# Shaping a nanobody against a bacterial DUF7694 protein

A tryptophan on a strand of the target, a bacterial DUF7694 domain-containing protein, offers its broad ring to the starting nanobody. All structures and binding outcomes here come from computation, not measurement.

Target: MKPVYLGEVWPGCKAYRFGECTVLVERHRKIGWHMSISHPNRYPTWDEIRDARYELVPDDVTMAMLLPPRREYVNLHQNCFHLHEIKE

Starting nanobody: QVQLVESGGGLVQAGGSLRLSCTASGYTFNLLLMAWYRQAPGKERELVAAIYDNGRTGYADSVKGRFTISRDNTKNTVSLQMDSLKPEDTAVYYCNAVRIDYRADRLEHFWGQGTQVTVSS

The two are predicted to dock like this:
């Protein structure tokens, strides 16, 4: 599946449409890579998260996922996962 | 489509506090995020703080620990609490909202007119 580039939400943070999901990708100077993936009606699937991660963040970067507080993300209609680079 | 109105700017002494507010009206469904930017004379507009529709926040390094962005979903209002203000925070502050235009496969940005914040030493 090919991401469709949408533009930058702010300088350095790129937005993509990835199937039914919206993905934001940013490389922070201090904290490294950050990716968020969301779907308007449901949580993204594990396949969607994995495919977006490997399409949009280099393979050699180690990423960890921050699990959202379940209720907050559902309440905001943007069911979202955030992945961030971790160092060794 | 989306109109943004800022308020709360003004003149304050260094070390003081201000609270900016931005009220969104119009078609506010499916906003991806809202943000505050600032622009000092002779400088480029810079991101200060952002808040996602799920409540997550991000901050520029220069304001971390001093500024807090928050959202009141019942009033379509995003606020920026600015504490421990410094003269270097002097700028016009702009509210920004971002939405996806699915027909054009691009982002739409909406901007307020700005509110002046002046911090005297």
């Amino acid at each position: 599946m090919k991401p469709v580039y949408l533009g930058e939400v702010w300088p350095g943070c790129k937005a993509y449409r990835f199937g039914e999901c919206t993905v934001l990708v940013e490389r922070h100077r201090k904290i490294g890579w950050h990716m968020s993936i969301s779907h308007p009606n449901r949580y993204p699937t594990w396949d969607e998260i994995r495919d977006a991660r490997y399409e949009l963040v280099p393979d050699d970067v180690t990423m960890a996922m921050l699990l959202p507080p379940r209720r907050e993300y559902v309440n905001l209609h943007q069911n979202c996962f955030h992945l961030h680079e971790i160092k060794e | 489509q989306v109109q943004l109105v800022e308020s709360g700017g003004g003149l304050v002494q260094a070390g003081g506090s201000l609270r900016l507010s931005c009220t969104a009206s119009g078609y506010t469904f499916n906003l991806l995020l809202m943000a505050w930017y600032r622009q000092a004379p002779g400088k480029e507009r810079e991101l200060v703080a952002a808040i996602y529709d799920n409540g997550r926040t991000g901050y520029a390094d220069s304001v971390k620990g001093r500024f807090t962005i928050s959202r009141d979903n019942t009033k379509n209002t995003v606020s920026l609490q600015m504490d421990s203000l410094k003269p270097e925070d002097t700028a016009v502050y702009y509210c920004n909202a971002v939405r996806i235009d699915y027909r054009a496969d691009r982002l739409e940005h909406f901007w307020g007119q700005g509110t002046q914040v002046t911090v005297s030493s």

That tryptophan is Trp10. Numbering runs sequentially along each chain, without an antibody scheme. Each round mutates the baseline, the best design so far.

## Round 1

CDR3's Ile100 touches target Leu6 and Thr22. Binder Leu107 lies along target Leu6 to Val9 and Ala15, with a backbone hydrogen bond to Leu6. Is the I100V, L107D variant a poorer binder?

Prediction: Yes, far poorer, with no reliable pose. Burying aspartate against a greasy surface is a plausible cause, though the mutations are not separated.

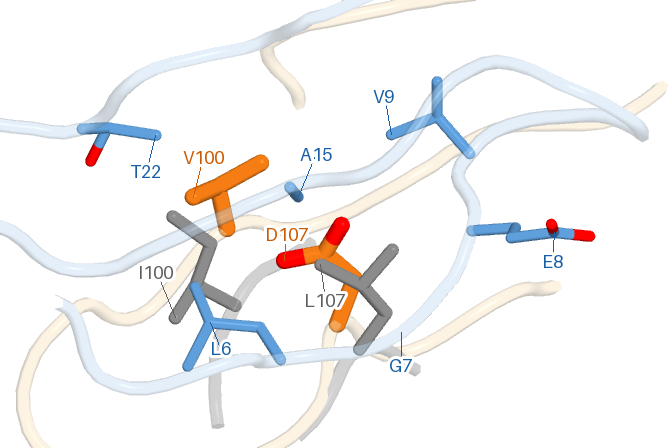
L107D and I100V overlaid on the earlier pose near Leu6, Val9, Ala15 and Thr22, with old side chains gray, new ones orange and target residues blue. Only one of the repeated predictions is pictured each time, with dashes for its possible hydrogen bonds; the text follows the consensus of the predictions, so the two can differ.

## Round 2

CDR3's Asp105 touches target Val4 and forms a salt bridge with Arg17. Which way would D105Q, together with I100L, move binding?

Prediction: Downward, and the pose becomes uncertain. Glutamine lacks the charge for a salt bridge, but reshaping position 100 may also contribute.

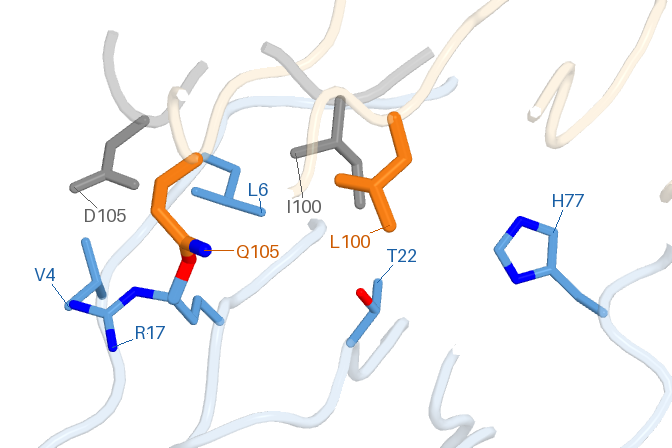
D105Q and I100L near target Val4, Leu6, Arg17 and Thr22.

## Round 3

Following D105V alone, which replaces the partner of target Arg17, how does the nanobody compare?

Prediction: It binds worse than the baseline, without a dependable pose. Hydrophobic packing apparently cannot substitute for the charge pair.

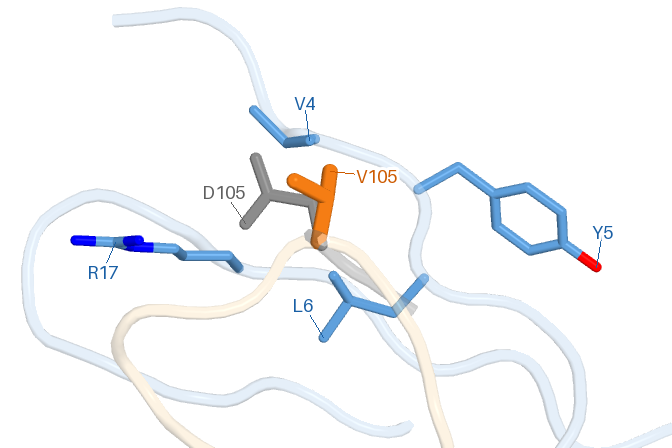
D105V near target Val4, Leu6 and Arg17.

## Round 4

CDR1's Leu33 rests on target Val9 and Trp10, while CDR2's Asp53 has no steady contact. Imagine L33P with D53H: how would affinity compare?

Prediction: Higher, and this becomes the baseline. Pro33 keeps both contacts and adds target Leu24, while His53 reaches His77 and Gln78. Binder Leu32 also meets Leu24, and Tyr52 gains a hydrogen bond to target Glu26 and touches His34. Compact, rigid proline may seat the loops closer, though either mutation could be responsible.

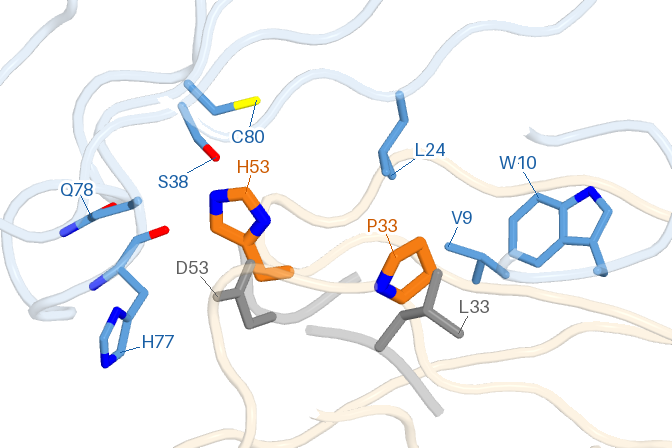
L33P and D53H near target Val9, Trp10, Leu24, His77 and Gln78.

## Round 5

Binder Pro33 touches target Val9, Trp10 and Leu24, and Ile100 touches Leu6 and Thr22. Is a colleague right to expect weaker binding from P33F with I100T?

Prediction: Yes, much weaker, and no convincing pose emerges. Phenylalanine may crowd the site, and threonine brings a hydroxyl to a largely nonpolar contact.

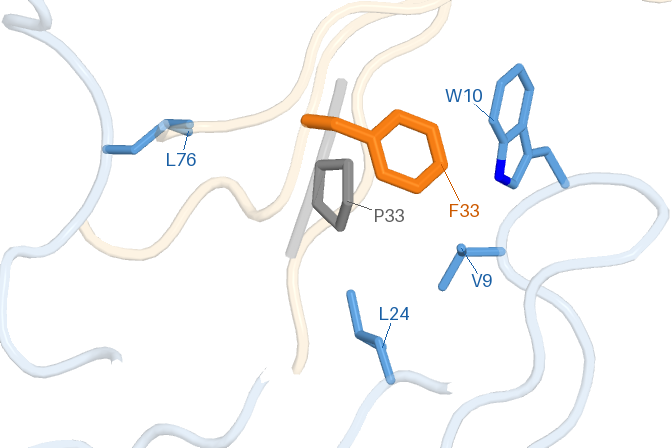
P33F near target Val9, Trp10 and Leu24.

## Round 6

CDR2's Gly58 makes no steady contact, and Ile100 still meets target Leu6 and Thr22. Does G58N with I100V make a poorer binder?

Prediction: No, a better one, and both mutations carry forward. Asn58 hydrogen-bonds to target Glu26, and Val100 retains Leu6. Binder Leu31 gains target Asn79, while His53 loses Gln78. The new hydrogen bond may help, but neither mutation is isolated. Valine's acceptability here points toward L107D as the trouble in round 1.

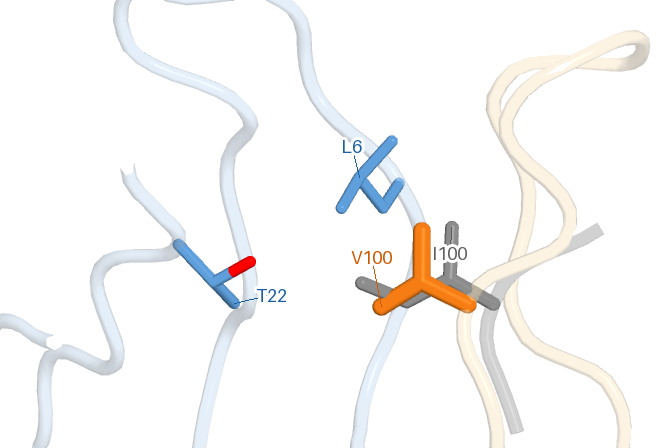
I100V beside target Leu6 and Thr22.

## Round 7

Binder His53 now touches only target His77. In what direction, if any, would the reversion H53D move binding?

Prediction: Upward, giving a new baseline. Asp53 settles against target Cys80 and hydrogen-bonds to His82, and binder Leu31 adds Gln78 and Cys80. Binder Asn54 and Arg56 lose hydrogen bonds to His82 and His34, respectively. A short hydrogen-bond acceptor seems to suit this spot, and the reversion suggests that proline drove round 4's gain.

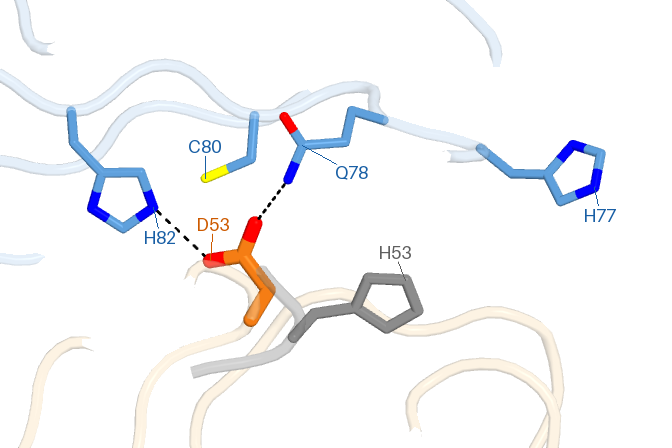
H53D near target His77, Gln78, Cys80 and His82.

## Round 8

Binder Asp53 contacts target Cys80 and His82, and Asn54 rests on His82. Following D53Y and N54R, how does binding compare?

Prediction: It is far worse. Tyr53 turns to target His77, giving up the His82 hydrogen bond, and binder Leu31 loses Cys80. Arg54 touches Cys80 and His82, and binder Arg56 pairs with Glu26, yet these do not compensate. Two large side chains probably disturb the fit.

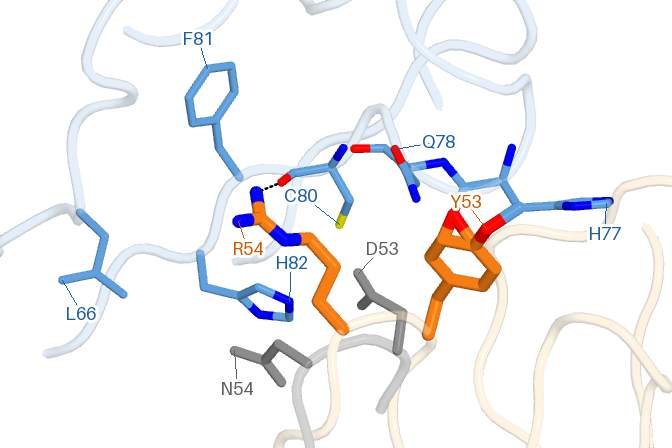
D53Y and N54R near target His77, Cys80 and His82.

## Round 9

CDR1's Leu32 touches target Leu24, and Asp53 hydrogen-bonds to His82. What affinity would a version with L32Y and D53T have?

Prediction: Roughly unchanged, so the baseline stays. Tyr32 shifts to target Thr22. Thr53 keeps the His82 hydrogen bond and adds a backbone-mediated one with Gln78. Binder Asn30 gains target His77 and Gln78, while Leu31 loses Gln78 and Cys80 and Pro33 loses Val9. Gains and losses seem to cancel.

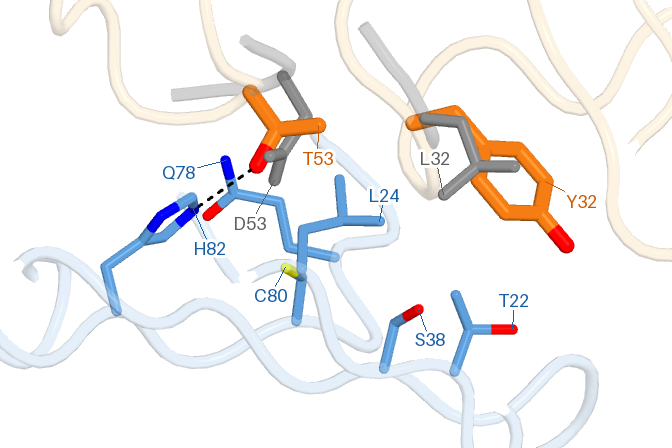
L32Y and D53T near target Thr22, Leu24, Gln78 and His82.

## Round 10

Binder Pro33 sits against target Val9, Trp10 and Leu24. A colleague expects the reversion P33L to weaken binding; does it?

Prediction: Yes, greatly. Leu33 keeps Val9 and Trp10 but misses Leu24. Binder Leu31 loses target Gln78, Asn79 and Cys80, despite new CDR2 contacts with Cys80 and His82. This single change supports the idea that proline positions CDR1 as a whole.

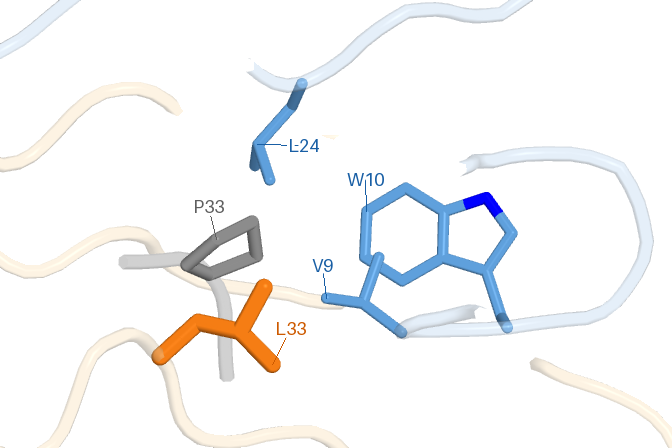
P33L near target Val9, Trp10 and Leu24.

## Round 11

Binder Asp53 engages target Cys80 and His82. Is the variant with D53Y alone a poorer binder?

Prediction: Yes, poorer. Tyr53 only grazes target His77, and binder Leu31 loses Cys80, although Asn54 picks up a hydrogen bond to His82. The ring seems too bulky for aspartate's place. Round 8's steeper drop suggests that N54R adds a cost of its own.

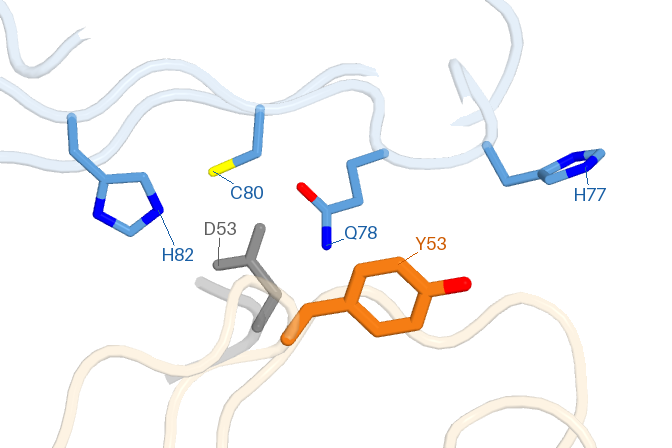
D53Y near target His77, Cys80 and His82.

## Round 12

CDR2's Tyr52 touches target Trp10, His34 and His82 and hydrogen-bonds to Glu26. Binder Leu107 follows the target's Leu6 strand. Which way would Y52G with L107R move binding?

Prediction: Sharply downward, with no trustworthy pose. Glycine removes a well-connected ring, and arginine puts a long, charged chain on a mostly nonpolar patch. Either could suffice.

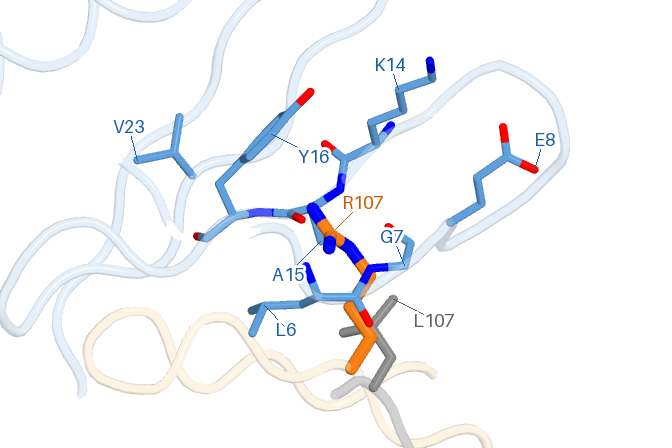
L107R overlaid on the earlier pose near target Leu6, Gly7, Glu8 and Ala15.

## Round 13

Binder Val100 contacts target Leu6 and Thr22, while Leu107 covers Leu6 to Val9 and Ala15. After V100T and L107N, how does the nanobody compare?

Prediction: It binds far worse, and its placement is uncertain. Both mutations roughly preserve size while adding polarity, suggesting that at least one position needs a hydrophobic side chain.

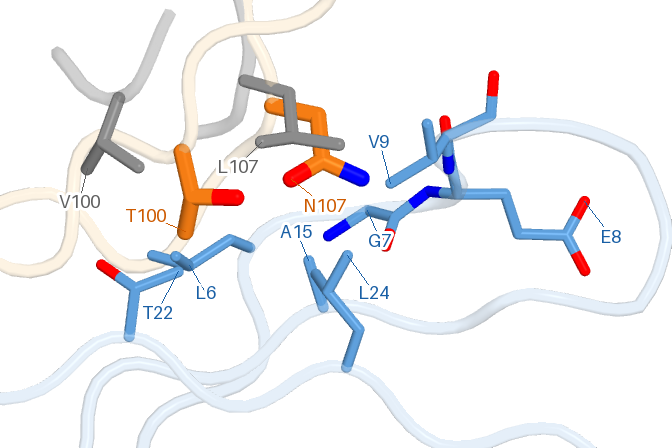
V100T and L107N overlaid on the earlier pose near target Leu6, Val9, Ala15 and Thr22.

## Round 14

Binder Tyr52 spans target Trp10, Glu26, His34 and His82. Imagine changing only Y52L: how would affinity compare?

Prediction: Much lower. Leu52 touches Trp10 and Leu24 but loses the three polar partners. Binder Leu31 also leaves target Gln78 to Cys80, while Asn54 and Arg56 gain contacts around His82. Tyrosine's reach and hydroxyl probably supply what hydrophobicity alone cannot.

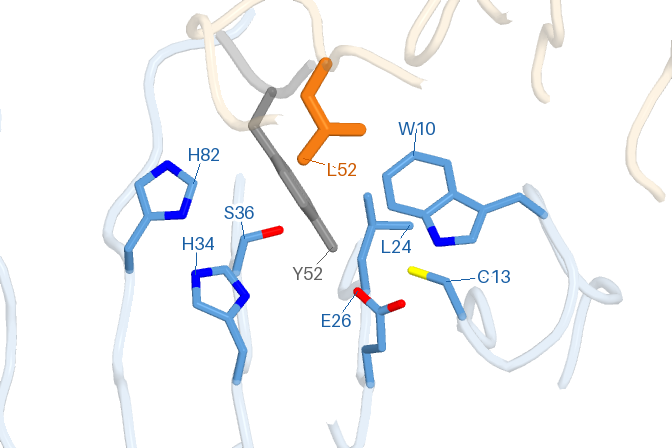
Y52L near target Trp10, Leu24, Glu26, His34 and His82.

## Round 15

Binder Tyr52 hydrogen-bonds to target Glu26, and Asp105 pairs with Arg17. Is a colleague right that Y52R with D105K should bind more poorly?

Prediction: Yes, far more poorly, with no settled pose. Arginine gives up the aromatic ring beside target Trp10, and lysine likely repels Arg17. Their shares of the loss are unknown.

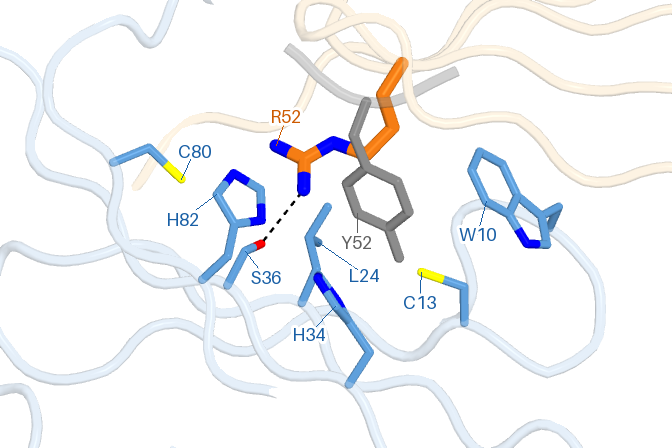
Y52R near target Trp10, His34 and His82.

## Round 16

Besides its salt bridge, binder Asp105 touches target Val4 and Leu6, while neighboring Arg106 only brushes Leu6. Does D105Y with R106K make a poorer binder?

Prediction: Yes, much poorer. Tyr105 lies against Val4 and Arg17 without a charge pair, and Lys106 remains peripheral. Binder Tyr102 gains a backbone hydrogen bond with Arg17 and contact with Pro40, but Leu107 loses its backbone bond to Leu6, and Leu31 loses Cys80. Removing aspartate is the likelier cause, given round 3.

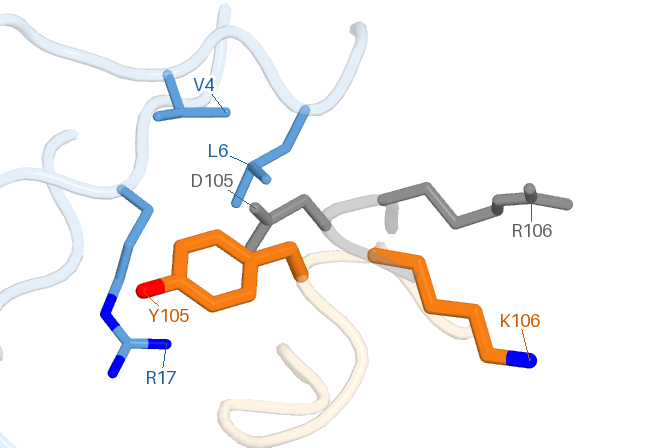
D105Y and R106K near target Val4, Leu6 and Arg17.

## Round 17

Binder Leu107 covers target Leu6 to Val9 and Ala15. In what direction, if any, would L107I move binding?

Prediction: It stays about level, and the baseline is retained. Ile107 preserves the backbone hydrogen bond and the packing on Leu6 and Ala15, which seem to be the essentials. Its contacts with Gly7 to Val9 lapse, and binder Leu32 and Pro33 lose target Leu24 and Val9, respectively.

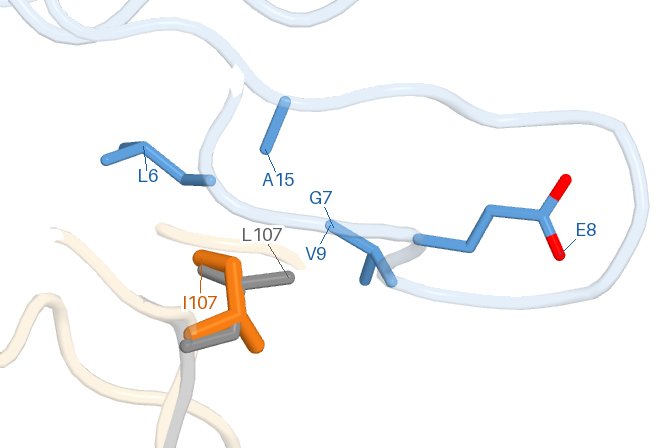
L107I near target Leu6, Gly7, Glu8, Val9 and Ala15.

## What does this target want?

The best design is round 7's, carrying L33P, G58N and I100V. It is predicted to bind far better than the start, with a moderately confident interface.

Final nanobody: QVQLVESGGGLVQAGGSLRLSCTASGYTFNLLPMAWYRQAPGKERELVAAIYDNGRTNYADSVKGRFTISRDNTKNTVSLQMDSLKPEDTAVYYCNAVRVDYRADRLEHFWGQGTQVTVSS

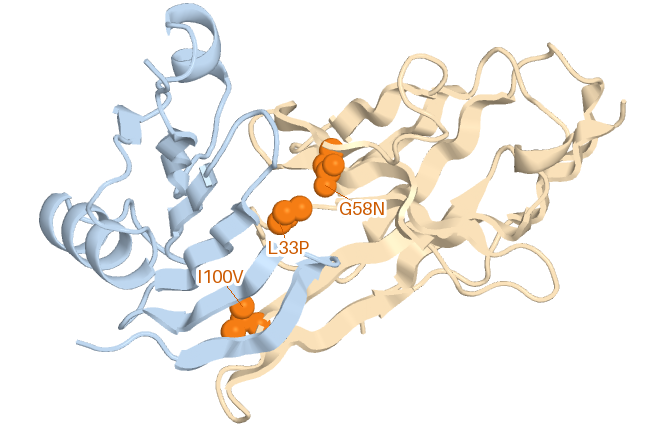
The final complex, with the target pale blue, the binder pale orange and side chains that differ from the start as orange spheres.

The predictions favor compact proline at binder position 33 against target Val9, Trp10 and Leu24, and tyrosine at 52 linking Trp10 to Glu26, His34 and His82. Framework Leu47 and CDR2's Ala50 also flank Trp10, but are untested. Position 53 suits a short polar partner for His82, with Leu31 resting on target Gln78 to Cys80. Asn58 has no steady contact in the final model, so its role is uncertain.

In CDR3, the predictions favor valine or isoleucine at 100, aspartate at 105 facing target Arg17, and leucine or isoleucine at 107, backbone-bonded to target Leu6. They disfavor larger residues at 33, aromatic rings at 53, and replacing Tyr52 or Asp105. Polar residues at 100 or 107 also look risky, though they appear only in paired mutations.